Designing a minibinder against an Acidobacteriota carrier domain

The target was a carrier domain-containing protein from Acidobacteriota, and the sequence used may represent a single domain of it.

Target sequence: MLDWTMGLDLVEIVMRTEEEFDIEISDPEAEAIKTPGELINFVKTRPEVVRQELKEEEIRNRIWSILEDELGIKREEWTDNSRFIEDMNAG

Starting binder, a 90-residue helical miniprotein: PNRRERREAFVRRLVAAARGEGEEEVLEDLLRNPELQSLFRAIVWNAALNFGDPLATEFARRARRGEVEGDPEAYREAYREILRIIRANQ

In silico complex, binder last:
């Protein structure tokens, strides 16, 4: 599909994350996020999210649910340091 | 089927529509089905990133701002453009 920018799986993950937390993720920001841990850190530092006072565990759980749904994998198959493309087979 | 499988199935329907198979049916389903609209918005943004298409880029920008909700003409226009892109890259 895409081999010069972000693949369709990654586009879906970004858009679902924007919707879930009511935030914007710019194209450069999306391109820079390579792992679940980086995505979680990005989300938890957004002013819109900080104002919601969500615990990091809740943020993490919502993002993990998005990743499992979009990638068709089980939570135990990856970690926050797994890379979307290289380790989680995102396209 | 999971969302990834449903996304892949929808992409196959779009490819078939670009070849003339069920073009109107796919559009009708798109206009009625919020999940297909969600999948479609991502497909259009992916096409904008991959091909630089101006119409796809504008639709994707509006979609990410929530500006295409309840706008069937925006979806019709983007649908025609996605099929054009698919046909051009067969």
């Amino acid at each position: 599909m895409l081999d010069w920018t972000m693949g369709l799986d990654l586009v879906e993950i970004v858009m679902r994350t924007e919707e879930e937390f009511d935030i914007e993720i710019s194209d450069p920001e999306a391109e820079a996020i390579k792992t679940p841990g980086e995505l979680i850190n990005f989300v938890k530092t957004r002013p819109e999210v900080v104002r919601q006072e969500l615990k990091e565990e809740e943020i993490r759980n919502r993002i993990w649910s998005i990743l499992e749904d979009e990638l068709g994998i089980k939570r135990e198959e990856w970690t926050d340091n797994s890379r979307f493309i290289e380790d989680m087979n995102a396209g | 089927p999971n969302r990834r499988e449903r996304r892949e199935a929808f992409v196959r329907r779009l490819v078939a529509a670009a070849r003339g198979e069920g073009e109107e049916e796919v559009l009708e389903d798109l206009l009625r089905n919020p999940e297909l609209q969600s999948l479609f918005r991502a497909i259009v943004w992916n096409a904008a990133l991959n091909f630089g298409d101006p119409l796809a880029t504008e639709f994707a920008r509006r979609a990410r701002r929530g500006e295409v909700e309840g706008d069937p003409e925006a979806y019709r226009e983007a649908y025609r453009e996605i099929l054009r892109i698919i046909r051009a890259n067969q």

The site on the target was largely acidic. Its helices presented D9, E12, E18, E19, D27, D69 and E70 along with the nonpolar L8, V11, M15 and L71. Its loops contributed an N-terminal stretch containing W4 and a segment running from E24 to S26. In the starting design, binder helix 1 directed R3, R4 and R7 toward target D9, E12 and E70, helix 3 lay across target L8, V11 and M15, and R64 in helix 4 reached target E18 and D27.

All structures and outcomes described here were computed, not measured. In each round, mutations were made in the best binder so far, called the working design, and the result was compared with it.

Round 1. V11Y, in helix 1, was predicted to destabilize the complex. The binder's valine had only grazed target L8, whereas the tyrosine lay against target W4 and T5 and hydrogen-bonded to W4. Meanwhile, binder R7 lost its packing against target D9 and its hydrogen bond to the backbone of target E70. Making room for the ring may have cost more at R7 than the new contacts repaid, and the valine stayed.

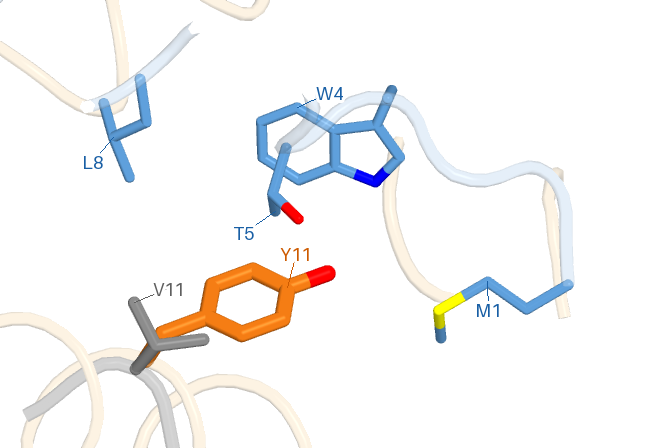
V11Y near target M1, W4, T5 and L8, with the old side chain in gray, the new one in orange and target residues in blue. Throughout, dashed lines are the polar contacts of just the one model drawn; the text goes by what most predictions agree on, which may be fewer bonds.

Round 2. The helix 3 mutation N50D was predicted to be harmful and was dropped. Both side chains rested on target W4. Elsewhere the binder gained some packing, but its R4 lost packing against target L71 and its R7 lost the hydrogen bond to target E70. An added negative charge probably suited this acidic surface poorly.

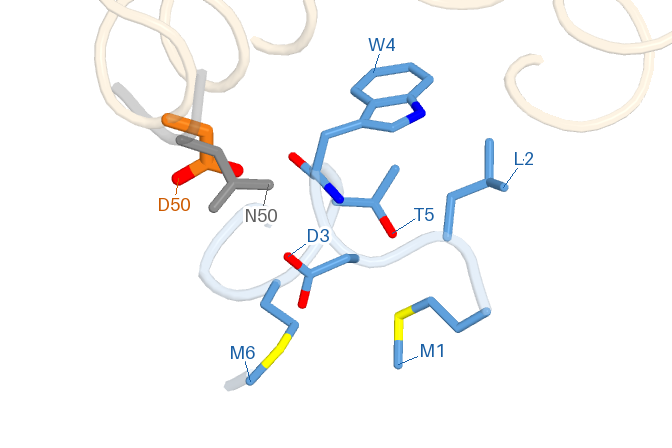
N50D beside target residues M1 through M6.

Round 3. R7I, in helix 1, was predicted to destabilize the complex. The arginine had formed salt bridges with target D9, E12 and E70, hydrogen-bonded to the E70 backbone and leaned on target L8. The isoleucine could not be placed reliably, so its contacts were unknown. A short hydrocarbon side chain cannot pair with carboxylates, however, which was the likely problem. R7 was retained.

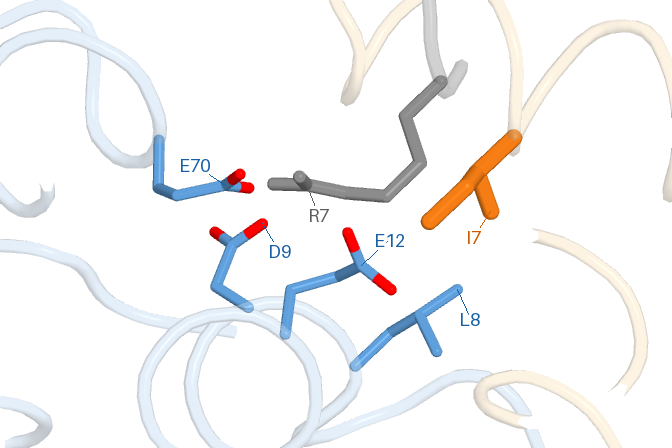
R7I with target L8, D9, E12 and E70.

Round 4. One helical turn away, R4S was predicted to be harmful. The arginine had paired with target D9, packed against target L71 and donated hydrogen bonds to the target backbone at L71 and N89. Serine made only glancing contact with target D9 and E70, and presumably lacked both the reach and the charge for this position. The starting sequence remained the working design.

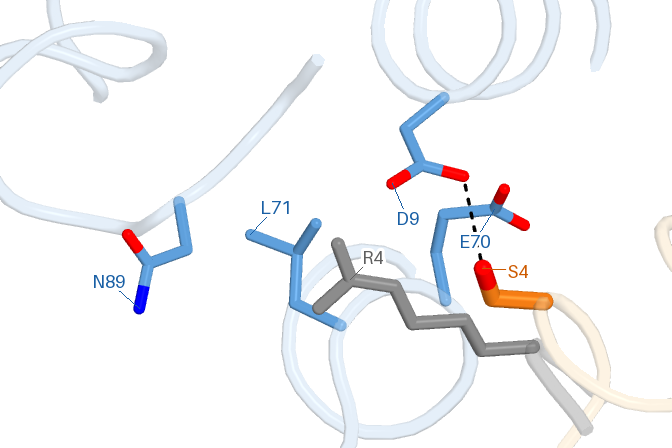
R4S with target D9, E70, L71 and N89.

Round 5. V15E, farther along helix 1, was predicted to stabilize the complex. The valine had made no lasting contact with the target, but the glutamate packed against target W4 and hydrogen-bonded to it. Binder V11 also settled onto target W4 and T5, and binder N46 onto target V11. In exchange, binder R41 lost its salt bridge to target E19, and binder N50 its packing on W4. A carboxylate can accept a hydrogen bond from an indole NH, which may explain why an acid was useful even against an acidic target. V15E entered the working design.

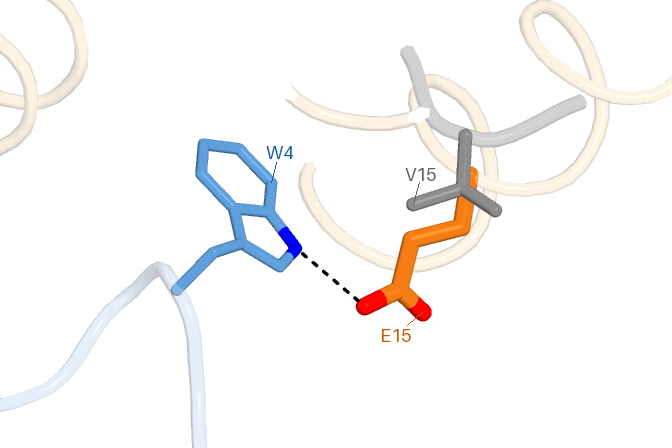
V15E beside target W4.

Round 6. N50R, in helix 3, was predicted to be harmless but no improvement. In the working design, the asparagine now hydrogen-bonded to the target backbone at W4 and M6. Arginine bonded instead to the backbone of target D3 and lay against M6, apparently an even trade. The asparagine was kept.

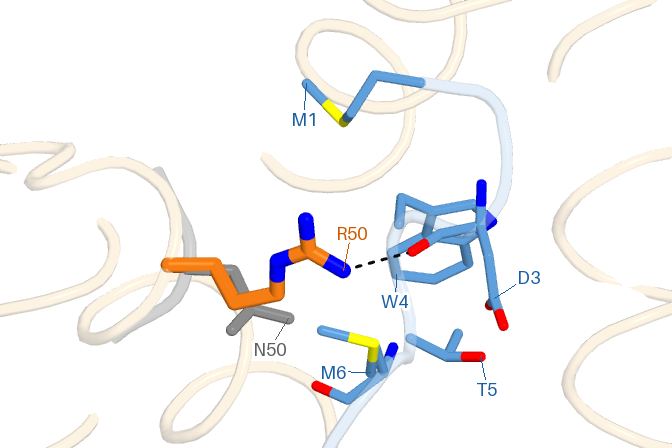
N50R with target M1, D3, W4, T5 and M6.

Round 7. R19E/L39F/W45R, spanning helices 1 and 3, was predicted to be helpful. Binder position 19 had no persistent target contact before or after, and position 39 only brushed target E12 in either form. At position 45, arginine preserved the tryptophan's packing against target V11 and M15 while adding salt bridges to target E18 and D27 and a hydrogen bond to the backbone of target I25. Binder R64 also gained a salt bridge to target E24. With its aliphatic stem and charged tip, arginine suits a nonpolar patch bordered by acids, so W45R was the likeliest contributor, although it was never tested alone. All three mutations were carried forward.

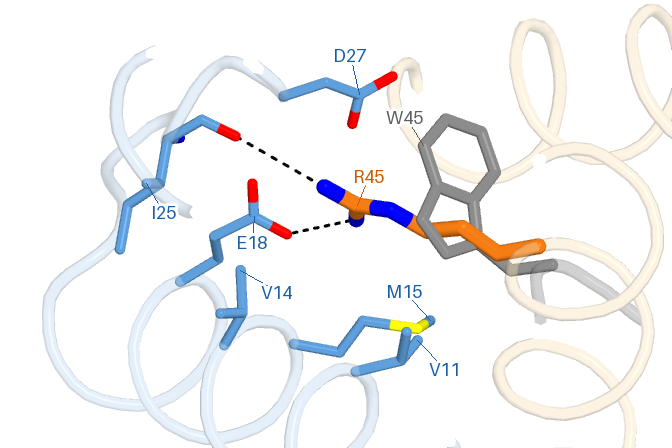
W45R with target V11, V14, M15, E18, I25 and D27.

Round 8. A42L/R64L/I82V, in helices 3, 4 and 5 respectively, was predicted to destabilize the complex severely. Leucine at 42 extended the alanine's contact with target E12 to target V11 and M15, and valine at 82 still touched target W4. Leucine at 64 rested on target E24 but gave up the salt bridge to it and the hydrogen bond to the backbone of target I25. Binder R4 and R7 also lost hydrogen bonds to the target backbone. These polar losses plausibly outweighed the extra packing, though no single mutation could be blamed. The set was discarded.

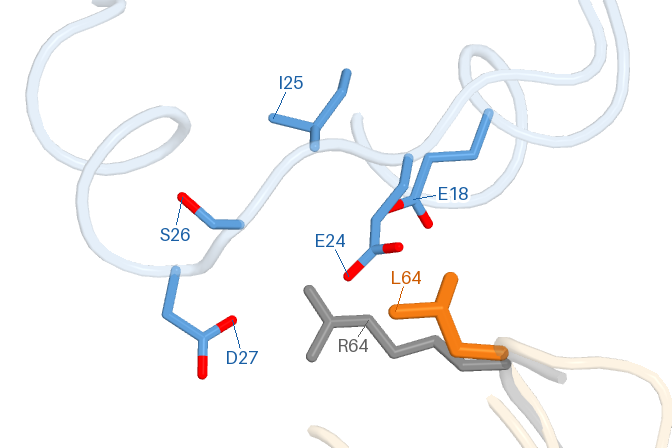
R64L with target E18, E24, I25, S26 and D27.

Round 9. In helix 3, N46F was predicted to be harmful. The asparagine had hydrogen-bonded to the backbone of target M6 while touching target L8 and V11. Phenylalanine spread over target W4, M6, G7, L8 and V11 but could not make that bond, and binder F51 lost its contact with W4. Covering a polar stretch of backbone without offering it a partner may have been costly, despite new contacts from binder E8 and S38. N46 stayed.

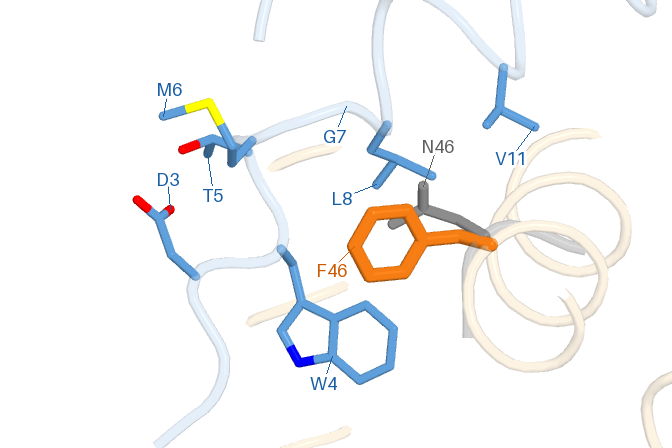
N46F with target residues D3 through L8 and V11.

Round 10. A42R, also in helix 3, was predicted to leave the stability of the complex about the same. The alanine had touched only target E12, whereas arginine packed against target E12 and M15 and formed salt bridges with target E12 and E19. These gains were perhaps cancelled in helix 1, where binder R3 lost its packing on target D69, and binder R4 lost its packing on target L71 and its hydrogen bond to target N89. The mutation was not adopted.

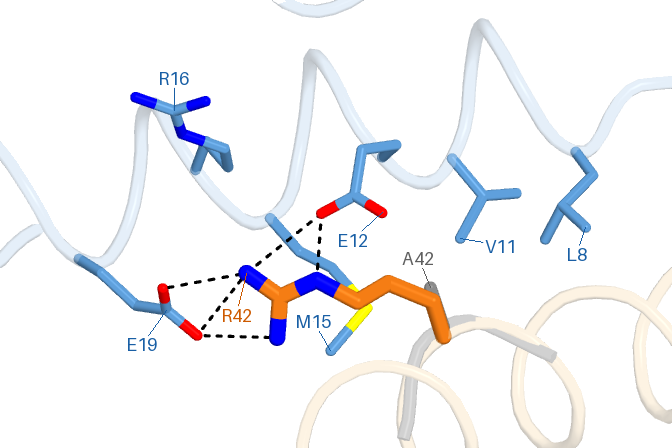
A42R with target L8, V11, E12, M15, R16 and E19.

Round 11. The combination R4M/R41W/R45L, in helices 1 and 3, was predicted to destabilize the complex. Methionine at 4 lay against target E70, L71 and G72 and made a main-chain hydrogen bond with target D69, but the salt bridge to target D9 was gone. Tryptophan at 41 scarcely reached target M15. Leucine at 45 kept the packing on target V11 and M15 without the polar links to target E18, D27 and I25, and binder R64 lost its salt bridge to target E24. Nonpolar contact seemed a poor substitute for charge pairing, and the working design was unchanged.

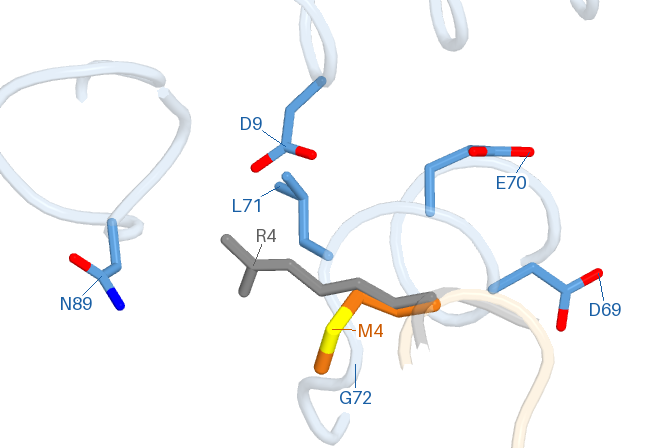
R4M with target D9, D69, E70, L71, G72 and N89.

Round 12. E15R/F39L/I43L, again in helices 1 and 3, was predicted to be harmful. Arginine at 15 exchanged the glutamate's hold on target W4 for a salt bridge to target D3 and a hydrogen bond to target T5. Position 39 stayed marginal, and leucine at 43 added T5 to the isoleucine's contacts with target W4 and L8. Binder I85 gained contact with W4, while binder N46 lost its packing on L8. Losing the glutamate's bond to W4 may have mattered, but the contacts gave no clear explanation. None of the mutations was kept.

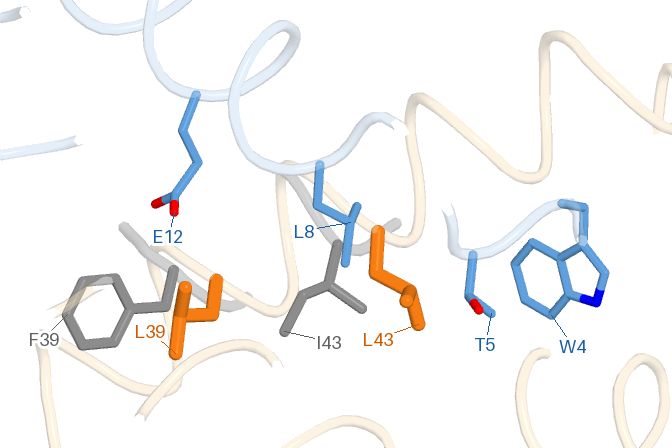
I43L and F39L with target W4, T5, L8 and E12.

Round 13. N89F, near the binder's C-terminus in helix 5, was predicted to stabilize the complex. The asparagine had no consistent partner on the target, whereas phenylalanine packed against target M1, D3 and W4. The ring probably helped by burying more of the target's N-terminal loop without sacrificing an existing interaction. N89F joined the working design.

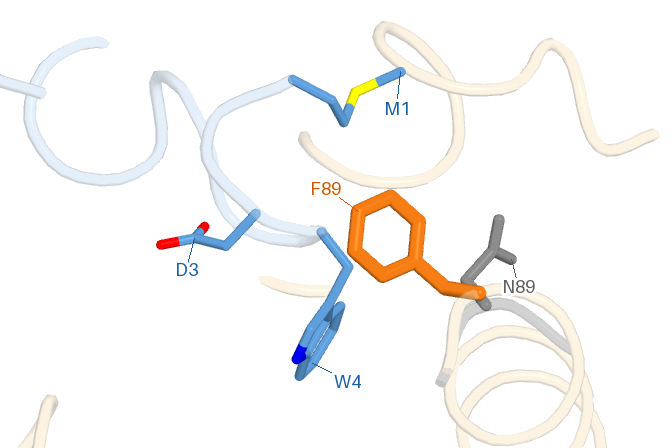
N89F with target M1, D3 and W4.

Round 14. I86V, in the same helix, was predicted to be harmless, with no clear gain. Isoleucine and valine both rested against target W4, suggesting that the extra methyl group contributed little. The working design kept isoleucine.

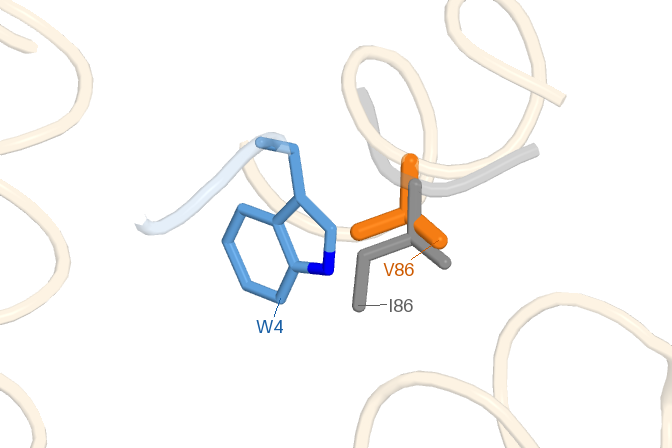
I86V beside target W4.

Round 15. R4K/R41L/R45V, in helices 1 and 3, was predicted to be harmful and was set aside. Lysine at 4 preserved the salt bridge to target D9 and the packing on target L71, but lost the packing on target E70 and the hydrogen bonds to the target backbone at L71 and N89. Leucine at 41 gained packing on target M15. Valine at 45 still covered target V11 and M15 but lost the salt bridge to target E18, and binder R64 let go of target E24. Charge alone may not replace the hydrogen bonding of a guanidinium group at position 4, although the losses at 45 and 64 could equally have explained the result.

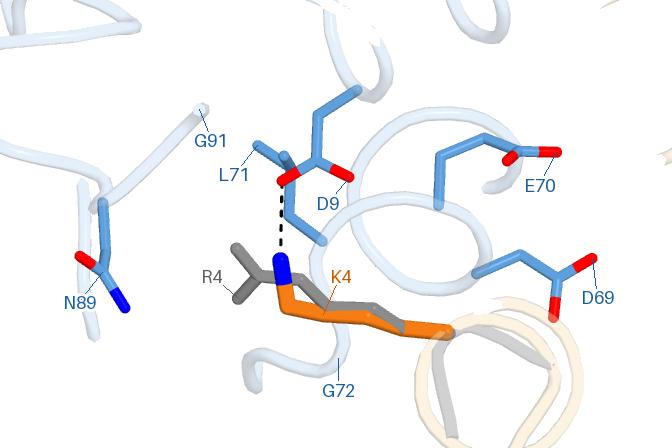
R4K with target D9, E70, L71, N89 and nearby residues.

Round 16. The helix 3 mutation A42T was predicted to destabilize the complex. Threonine added packing against target L8, V11 and M15 and a hydrogen bond to target E12, which the alanine had merely rested on. Binder R45 gained a salt bridge to target D27, but binder N46 lost a hydrogen bond to the backbone of target T5. The contacts did not readily explain the outcome, and the low helix propensity of a β-branched residue may have contributed. Alanine was retained.

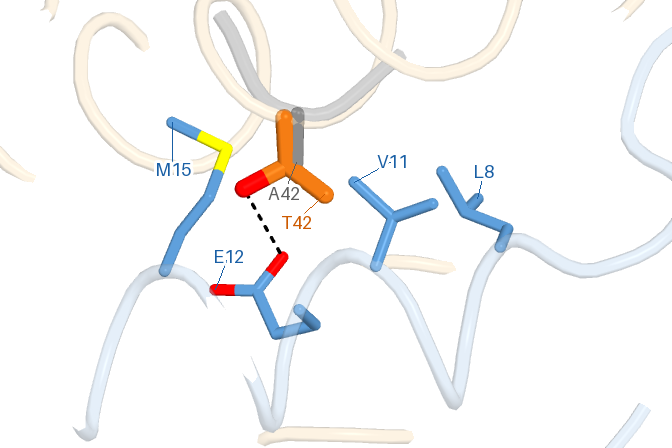
A42T with target L8, V11, E12 and M15.

The best design overall was the working design from round 13, which carried V15E/R19E/L39F/W45R/N89F. It was predicted to form a far more stable complex than the starting binder, and its interface was modelled with confidence.

Final sequence: PNRRERREAFVRRLEAAAEGEGEEEVLEDLLRNPELQSFFRAIVRNAALNFGDPLATEFARRARRGEVEGDPEAYREAYREILRIIRAFQ

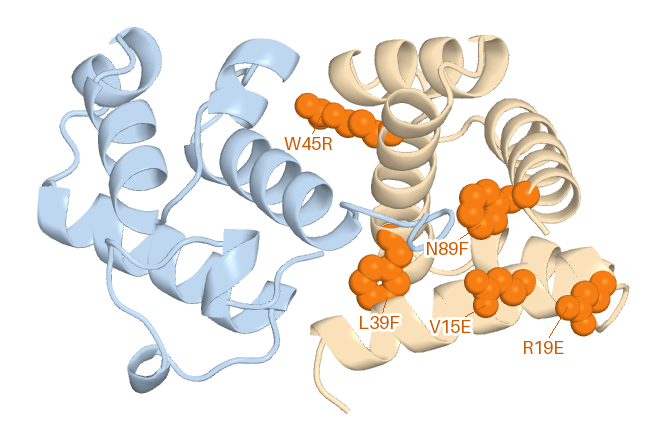
The whole final complex, with the target in pale blue, the binder in pale orange and the side chains that differ from the start as orange spheres.

Against the target's acidic residues, the predictions favored arginines, especially where they could also pack or reach the backbone. Binder R3, R4 and R7 engaged the cluster of target D9, E12 and E70, with single mutations supporting the importance of R4 and R7. Binder R45 lay across target V11 and M15 to reach E18, and binder R64 paired with target E18 and E24, although the evidence for these two came only from combined mutations.

Around target W4, the predictions favored a nonpolar enclosure with well-placed hydrogen bonds. Glutamate at binder position 15 and phenylalanine at 89 each helped individually, joining binder V11, I43, F51, I82 and I86, and valine served about as well at 86. Binder N46 and N50 bonded to the backbone of the same target loop, and nothing tried at binder position 42 improved on alanine.

The predictions argued against replacing the salt-bridging arginines with short or nonpolar residues, and against tyrosine at binder position 11, threonine at 42, phenylalanine at 46 and aspartate at 50. They favored new contacts that left the helix 1 arginines and the hydrogen bonds to the target backbone in place.